**Paired substitutions in a nanobody against And integrin-binding 1-like**

An aspartate on a target helix sits at the middle of this site, with more acidic side chains nearby and aromatic residues around them. The target is And integrin-binding 1-like, from Coleoidea; the sequence shown may be one domain of it. The binder is a nanobody. All structures and binding outcomes here are calculated; none has been measured.

Target sequence: MGQSSSCFTDRELEAYETATYLSRNEIHVAFKTFWNLDKANVSVDRNCALPMETIQSLPELKVNPFQDRICQVFSTNDNGALTFEDFLDMLSVFNDKSTLETKLEYAFRIYDFDDDKIISRSDIEQAILCLIKMNHPCDDDILSEEQIEFLIDKVMDEADMDIEDGIGYAEFCSLMRKKPEFLEYFSIRL

Starting nanobody sequence: EVQLVESGGGLVQPGGSLRLSCAASGRIEVRTVLGWFRQAPGKGRELVASIRAVDDSTYYPDSVEGRFTISRDNAKRMVYLQMNSLRAEDTAVYYCAAMRIRGDYDEPDYWGQGTQVTVSS

In silico complex, binder last:
């Protein structure tokens, strides 16, 4: 016999539905997933913060080159650990029903590795290093410094970015509409 | 994106009451905190009340606690600030704001245009 949704009141479910792109069923799946990551602690406090490493054990996050930034951006504790509410907002933003505007807002924050609200050359370098590490996890030194700089230059040229100025959110949105492939990694399905 | 529009400001005598309203449109996140800030002439903006979107828990600084009450009507997409026992020092432009909880609450993500509250004899 399956378990009911009795761990949430109707008021709580209504609040979660209103605040996310998730259905009630998806909210229950999200909670079950979160609970399975740390049954002891979540059974005591369903909104306890789970460490980034625990969250990243999920296969859906392991395959994402930006998993560290995703956890950091959604962490209310500012340390990559996610509460259940953080986890719900993460799943909502990356849900297929999320709007392009919502995805752009969060993609900008994820690509802004130093959180200065400007995407600059150093942020592009970090993104490239994440992609290299994901594709070559056993060999962190596959590319020379000069090869990495060449890739940075190519990305900046394709994006028509001025390396000295960086870009803000409005320019980022214009760029992503022209080059939607840069949003490829911002979808998560449980 | 959240859009916020305030109303309800005005002139009131000391000891009087006002109720401010804020229409909040757009999708609110589970972690969203809605709030009211105020800015007196020549001063910075200060938080006067906040409410969490998910469970309606509230916070008030000492300067207004017991006098101000924040509330929400989710069906109408409204946030309210009931201000009682008003004092001259409550005179300010009041802003509705939306913020996501981070380790730092200093800068809301979204602001309304503000509504003037004047407490004067």
């Amino acid at each position: 016999m399956g378990q009911s949704s009795s761990c949430f009141t109707d008021r709580e479910l209504e609040a979660y539905e209103t605040a996310t792109y998730l259905s009630r069923n998806e909210i229950h799946v999200a909670f079950k997933t979160f609970w399975n990551l740390d049954k002891a602690n979540v059974s005591v406090d369903r909104n306890c913060a789970l460490p980034m490493e625990t969250i990243q054990s999920l296969p859906e996050l392991k395959v994402n080159p930006f998993q560290d930034r995703i956890c950091q951006v959604f962490s209310t504790n500012d340390n990559g650990a996610l509460t259940f509410e953080d986890f719900l907002d993460m799943l909502s933003v990356f849900n297929d029903k999320s709007t392009l505007e919502t995805k752009l807002e969060y993609a900008f924050r994820i690509y802004d590795f130093d959180d200065d609200k400007i995407i600059s050359r150093s942020d592009i370098e970090q993104a490239i290093l994440c992609l290299i590490k994901m594709n070559h996890p056993c060999d962190d030194d596959i590319l020379s410094e000069e090869q990495i700089e060449f890739l940075i230059d190519k990305v900046m040229d394709e994006a028509d970015m001025d390396i000295e100025d960086g870009i803000g959110y409005a320019e980022f949105c214009s760029l992503m509409r022209k080059k939607p492939e840069f949003l490829e990694y911002f979808s998560i399905r449980l | 994106e959240v859009q916020l529009v305030e109303s309800g400001g005005g002139l009131v005598q000391p000891g009087g009451s006002l109720r401010l309203s804020c229409a909040a449109s757009g999708r609110i996140e589970v972690r969203t905190v809605l709030g009211w800030f105020r800015q007196a002439p020549g001063k910075g903006r200060e938080l006067v009340a906040s409410i969490r979107a998910v469970d309606d828990s509230t916070y008030y600084p000492d300067s207004v606690e017991g006098r101000f009450t924040i509330s929400r009507d989710n069906a109408k997409r409204m946030v309210y600030l009931q201000m009682n026992s008003l004092r001259a020092e409550d005179t300010a432009v009041y802003y509705c704001a939306a913020m996501r909880i981070r380790g730092d609450y200093d800068e809301p993500d979204y602001w309304g245009q503000g509504t003037q509250v004047t407490v004067s004899s």

Residues are numbered sequentially along each chain. The central aspartate is target D89. In the starting model, CDR1 of the binder covers it: E29 lies close by with the same charge, V30 makes a backbone H-bond to it, and R31 forms a salt bridge with it. CDR2 reaches target Y16 and E85 through V54 and R52. CDR3 runs along target T76 and E105. Each variant below is compared with the parent sequence, meaning the best design so far.

Variant 1 carries two edits, E to R at position 29 in CDR1 and R to Y at position 100 in CDR3. Computed binding goes down sharply, and the parent sequence is kept. E29 touches target D89 and H-bonds to Y106, while R100 pairs with target E105. The model finds no dependable placement for the variant, so its new contacts are unknown. Losing the positive charge at 100, opposite an acidic residue, may contribute.

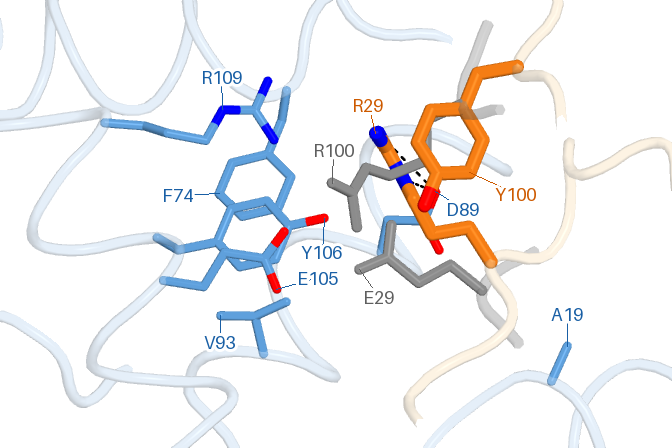
E to R at position 29 and R to Y at position 100, near target D89, E105 and Y106, with the old side chains gray, the new ones orange and the target's residues blue. In every panel, a dashed line is a polar contact in that particular model; the text goes by what most predictions agree on, which may be fewer bonds.

Variant 2 pairs E to H at position 29 (CDR1) with V to M at position 54 (CDR2). By the model it is much less likely to bind, so the parent sequence stands. V54 rests against target Y16, and E29 against D89 and Y106. No reliable pose emerges. The contacts don't explain the result: methionine is still nonpolar, and histidine removes a like charge beside D89.

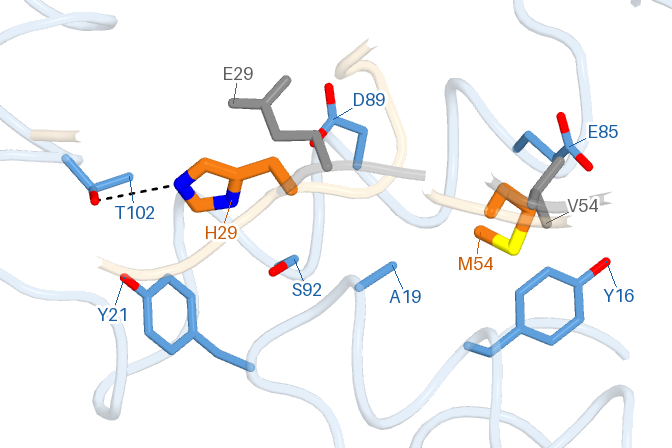
E to H at position 29 and V to M at position 54, with target Y16, E85 and D89.

Variant 3 combines E to Y at position 29 in CDR1 with R to T at position 102 in CDR3. Computed binding falls a long way, and neither edit is carried forward. Before the change, E29 sits near D89 and R102 sits near target R109, each facing its own charge. Both edits relieve that, yet the binder's placement becomes uncertain, and the contacts offer no reason.

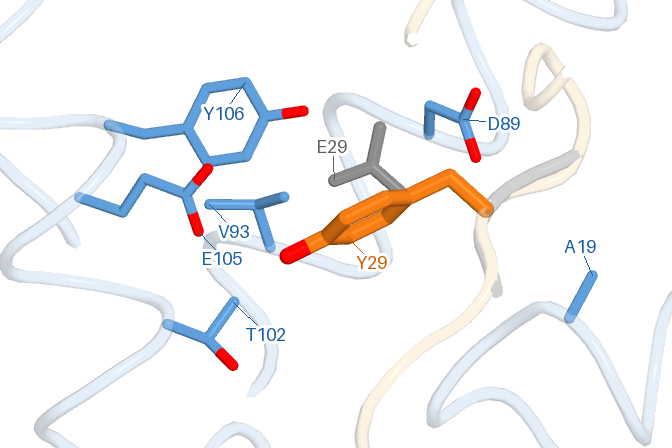
E to Y at position 29, with target D89, E105 and Y106.

Variant 4 makes the edits R to Y at position 31 (CDR1) and V to D at position 54 (CDR2). A large drop in computed binding follows; the parent sequence remains. R31 has a salt bridge with D89 and H-bonds to Y106 and to the backbone of F74, all on the target, and V54 meets Y16. The variant's own contacts cannot be read with any trust. Aspartate puts a charge where a nonpolar side chain met an aromatic one, which may be part of the trouble.

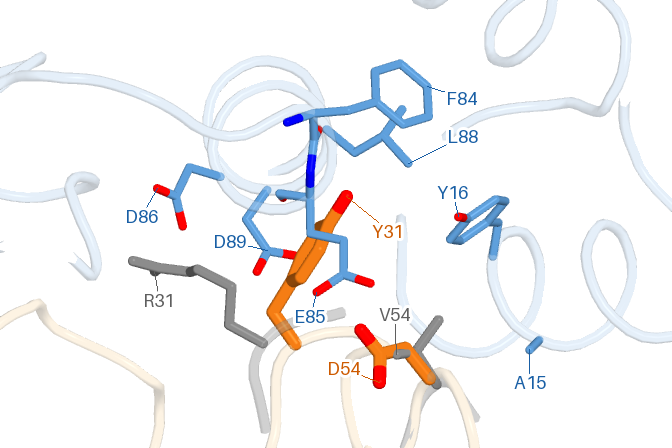
R to Y at position 31 and V to D at position 54, laid onto the parent's pose, with target Y16, E85 and D89.

Variant 5 has two CDR2 edits, V to E at position 54 and D to W at position 56. It is far less likely to bind, by the model, and is set aside. V54 touches target Y16, whereas D56 has no steady target contact. The modelled pose is again unreliable. Glutamate, like aspartate before it, swaps a nonpolar contact for a charged group, a plausible but unproven cause.

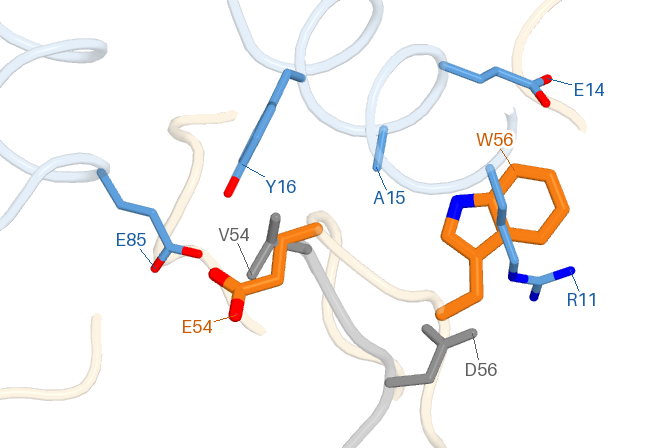
V to E at position 54 and D to W at position 56, with target E14, Y16 and E85.

Variant 6 edits CDR3 twice, E to P at position 107 and Y to S at position 110. Computed binding is about level with the parent sequence, which is retained. Position 107 has no steady target contact before or after. Y110 H-bonds to target E105, and S110 loses that bond. Its loss seems to cost little here, at least alongside the proline.

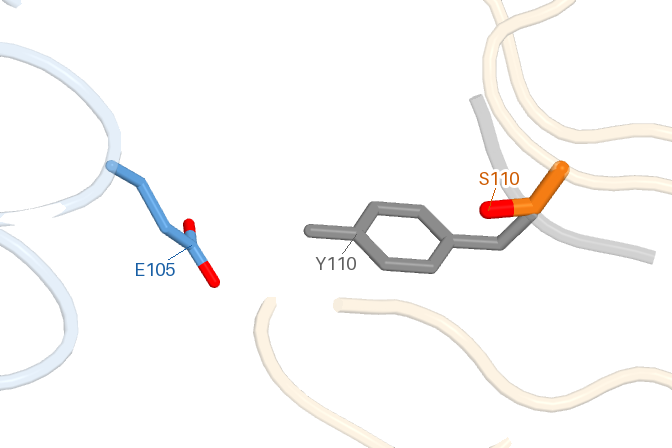
Y to S at position 110, with target E105.

Variant 7 joins V to L at position 30 in CDR1 to Y to S at position 110 in CDR3. Computed binding goes down steeply; the parent sequence is unchanged. V30 nestles among target Y16, E85, L88 and D89, and no trustworthy pose shows what leucine does there. Since Y110S was tolerated in variant 6, suspicion falls on the larger leucine, though this pair does not isolate it.

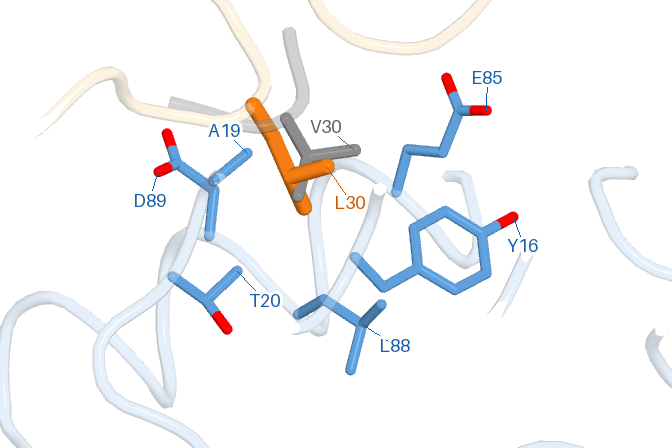
V to L at position 30, with target Y16, E85, L88 and D89.

Variant 8 brings E to L at position 29 (CDR1) and I to L at position 101 (CDR3). The model sees no real change in binding, and the parent sequence stays. L29 still lies against D89 and Y106 and adds a backbone-to-backbone H-bond with target A19, but E29's H-bond to Y106 is gone. R31 also loses its H-bond to Y106, and L101 meets T76 only loosely. Gains and losses may simply offset each other.

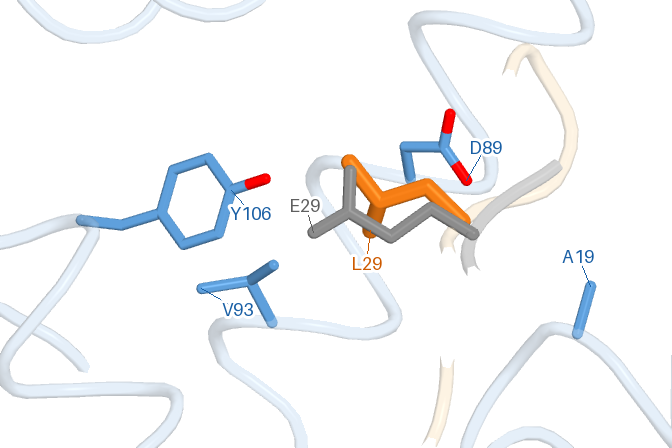
E to L at position 29, with target A19, D89 and Y106.

Variant 9 changes R to K at position 27 in CDR1 and D to N at position 56 in CDR2. It becomes much less likely to bind, by the model, and is not kept. R27 H-bonds to the backbone of target T18 and T20 and lies against T20 and Y21; D56 touches nothing steadily. The new pose is not dependable. Lysine keeps the charge but has fewer H-bonding groups, which may matter.

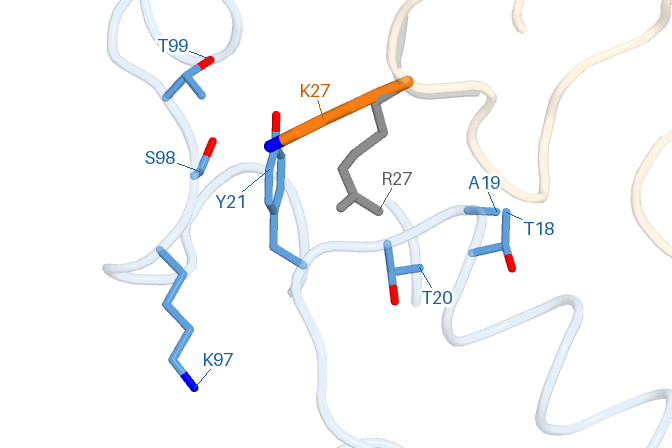
R to K at position 27, laid onto the parent's pose, with target T18, T20 and Y21.

Variant 10 sets R to Y at position 31 (CDR1) beside D to P at position 56 (CDR2). Computed binding again goes down by a large margin, leaving the parent sequence in place. R31 spans target F74, T76, E85, D86 and D89; position 56 has no steady contact to lose. With the pose unsettled, one possible reason is that tyrosine's bulky ring suits this crowded, acidic spot poorly.

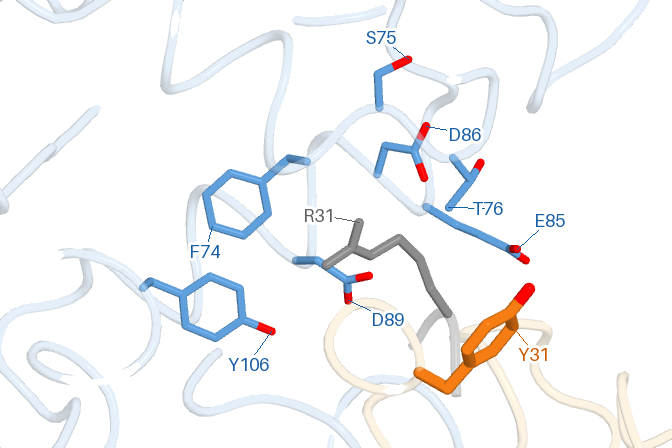
R to Y at position 31, with target F74, E85, D89 and Y106.

Variant 11 introduces R to L at position 27 in CDR1 and R to P at position 100 in CDR3. Computed binding goes down plainly, and both edits are dropped. L27 still lies against T20 and Y21 and adds A19, but cannot make R27's H-bonds to the target backbone. P100 loses the salt bridge with E105 and has no steady contact. Lost polar and charged interactions probably outweigh the added nonpolar one.

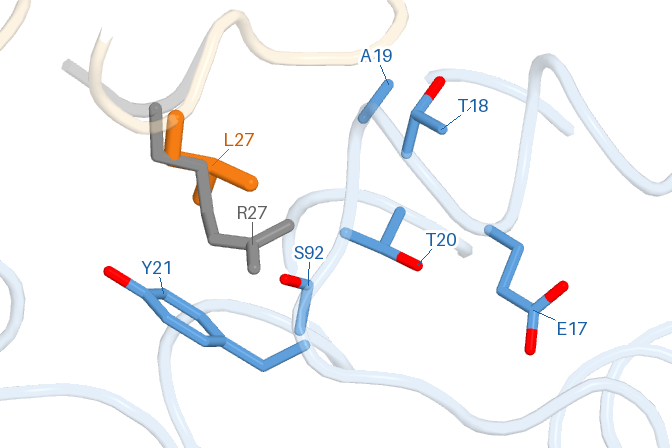
R to L at position 27, with target T18, A19, T20 and Y21.

Variant 12 tests E to D at position 29 (CDR1) with D to N at position 56 (CDR2). The model rates it far less likely to bind; the parent sequence continues. E29 contacts D89 and H-bonds to Y106. Aspartate keeps the like charge beside D89 on a shorter side chain, perhaps the worst of both, but no firm pose confirms this, and the edit at 56 may share the blame.

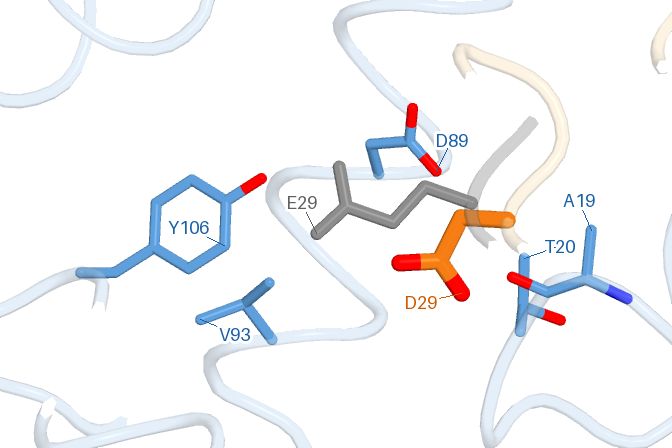
E to D at position 29, laid onto the parent's pose, with target A19, D89 and Y106.

Variant 13 holds two CDR1 edits, E to L at position 29 and R to T at position 31. Computed binding goes up, and this variant becomes the parent sequence. L29 keeps its contact with D89 and Y106 without the like charge. T31 gives up the salt bridge with D89 but H-bonds to it through both side chain and backbone, and still touches T76 and E85. R100 gains H-bonds to the backbone of target V73 and F74. The smaller threonine may leave room for that, though the two edits are not separated.

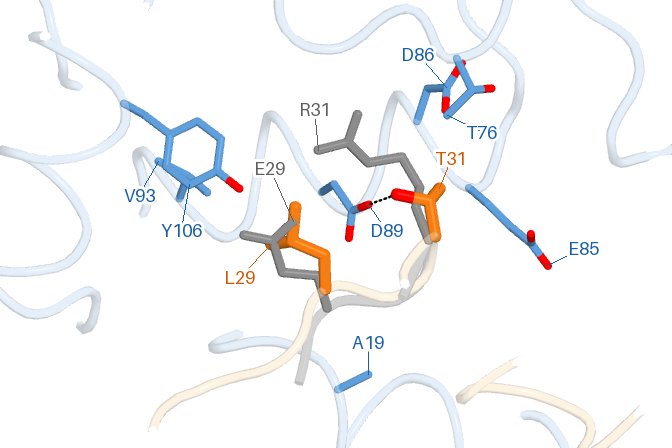
R to T at position 31 and E to L at position 29, with target T76, E85, D89 and Y106.

Variant 14 adds neighboring CDR3 edits, I to R at position 101 and R to K at position 102. It is more likely to bind, by the model, and becomes the new parent sequence. Both old side chains only graze T76. R101 forms a salt bridge with target D78, H-bonds to the backbone of Q72 and lies against T76. K102 rests on N77 and shares a backbone-to-backbone H-bond with T76. The opposite charges of R101 and D78 probably help, but the edits came together.

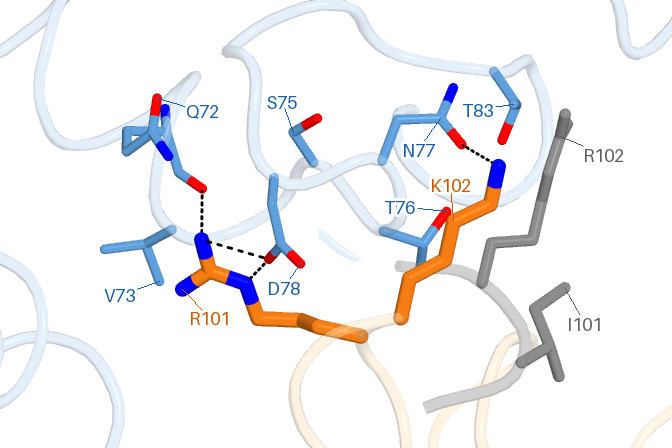
R to K at position 102 and I to R at position 101, with target Q72, T76, N77 and D78.

Variant 15 replaces R with L at position 100 and D with L at position 109, both in CDR3. Computed binding goes down heavily, and the parent sequence is restored. In that parent, R100 has a salt bridge with D89 and H-bonds to the backbone of V73 and F74, while binder D109 pairs with target R109. L100 makes only faint contact with Y106 and R109, and L109 has none that lasts. Losing two charge pairs is the likely reason.

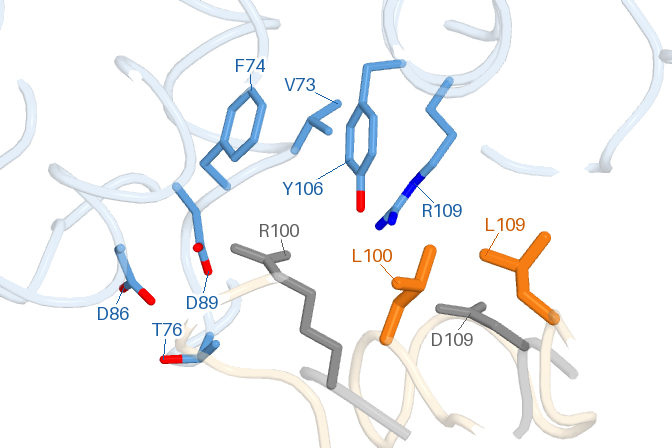
R to L at position 100 and D to L at position 109, with target F74, D89, Y106 and R109.

Variant 16 unites R to V at position 27 in CDR1 with R to N at position 100 in CDR3. By the model, binding becomes much less likely, and neither edit is adopted. V27 still meets Y21 but loses the H-bond to the backbone of T18. N100 loses the salt bridge with D89 and the H-bonds to V73 and F74. Asparagine is polar but uncharged, which is probably not enough here.

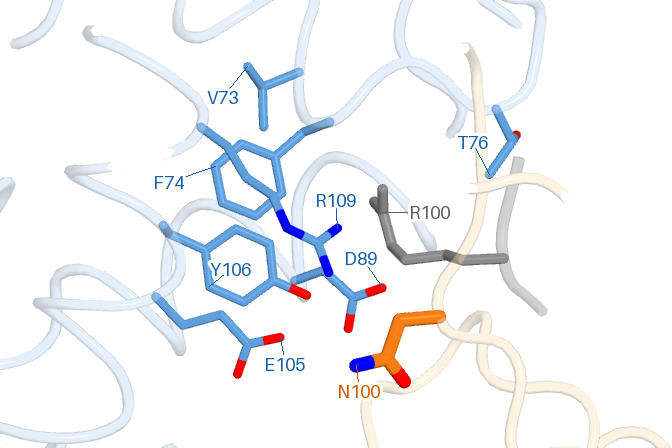
R to N at position 100, with target V73, F74, D89 and Y106.

The best design is therefore variant 14, with L29, T31, R101 and K102. Its computed binding is far better than that of the starting nanobody.

Final nanobody sequence: EVQLVESGGGLVQPGGSLRLSCAASGRILVTTVLGWFRQAPGKGRELVASIRAVDDSTYYPDSVEGRFTISRDNAKRMVYLQMNSLRAEDTAVYYCAAMRRKGDYDEPDYWGQGTQVTVSS

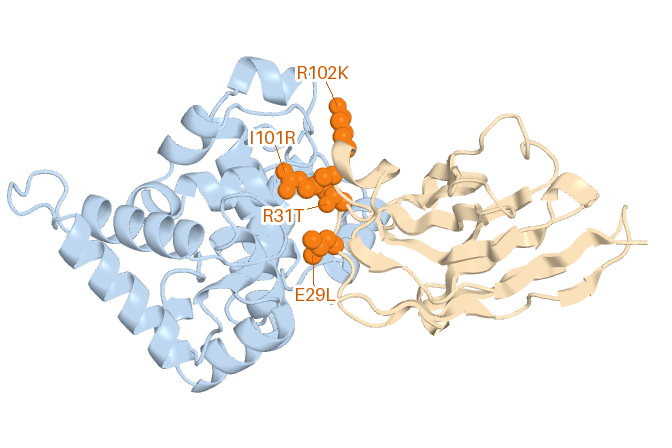
The whole final complex, with the target pale blue, the binder pale orange and the side chains that differ from the start shown as orange spheres.

What this target wants from a binder, as far as the predictions favor anything, is positive charge set among its acidic residues and compact side chains around D89. Arginine at 100 is the clearest case: tyrosine, proline, leucine and asparagine all did worse there, each with a partner edit. Arginine at 27 is similar, since lysine, leucine and valine all lost ground in pairs. R101 facing D78 looks favorable, with K102 beside it, although their shares are unknown.

Next to D89, leucine at 29 and threonine at 31 work together. Leucine at 29 was also tolerated without the threonine, whereas arginine, histidine, tyrosine and aspartate there all belonged to failed pairs, as did tyrosine at 31 twice. Valine is the safer choice at 30 and 54: leucine at 30, and methionine, aspartate or glutamate at 54, each came with a steep predicted loss. R52, paired with E85, was never varied.

Position 56 calls for caution, because every pair that changed its aspartate did worse, even though it makes no steady contact. Y110 seems more expendable, judging from one neutral pair. The predictions advise against giving up the arginines at 27 and 100, or placing acidic side chains at 54.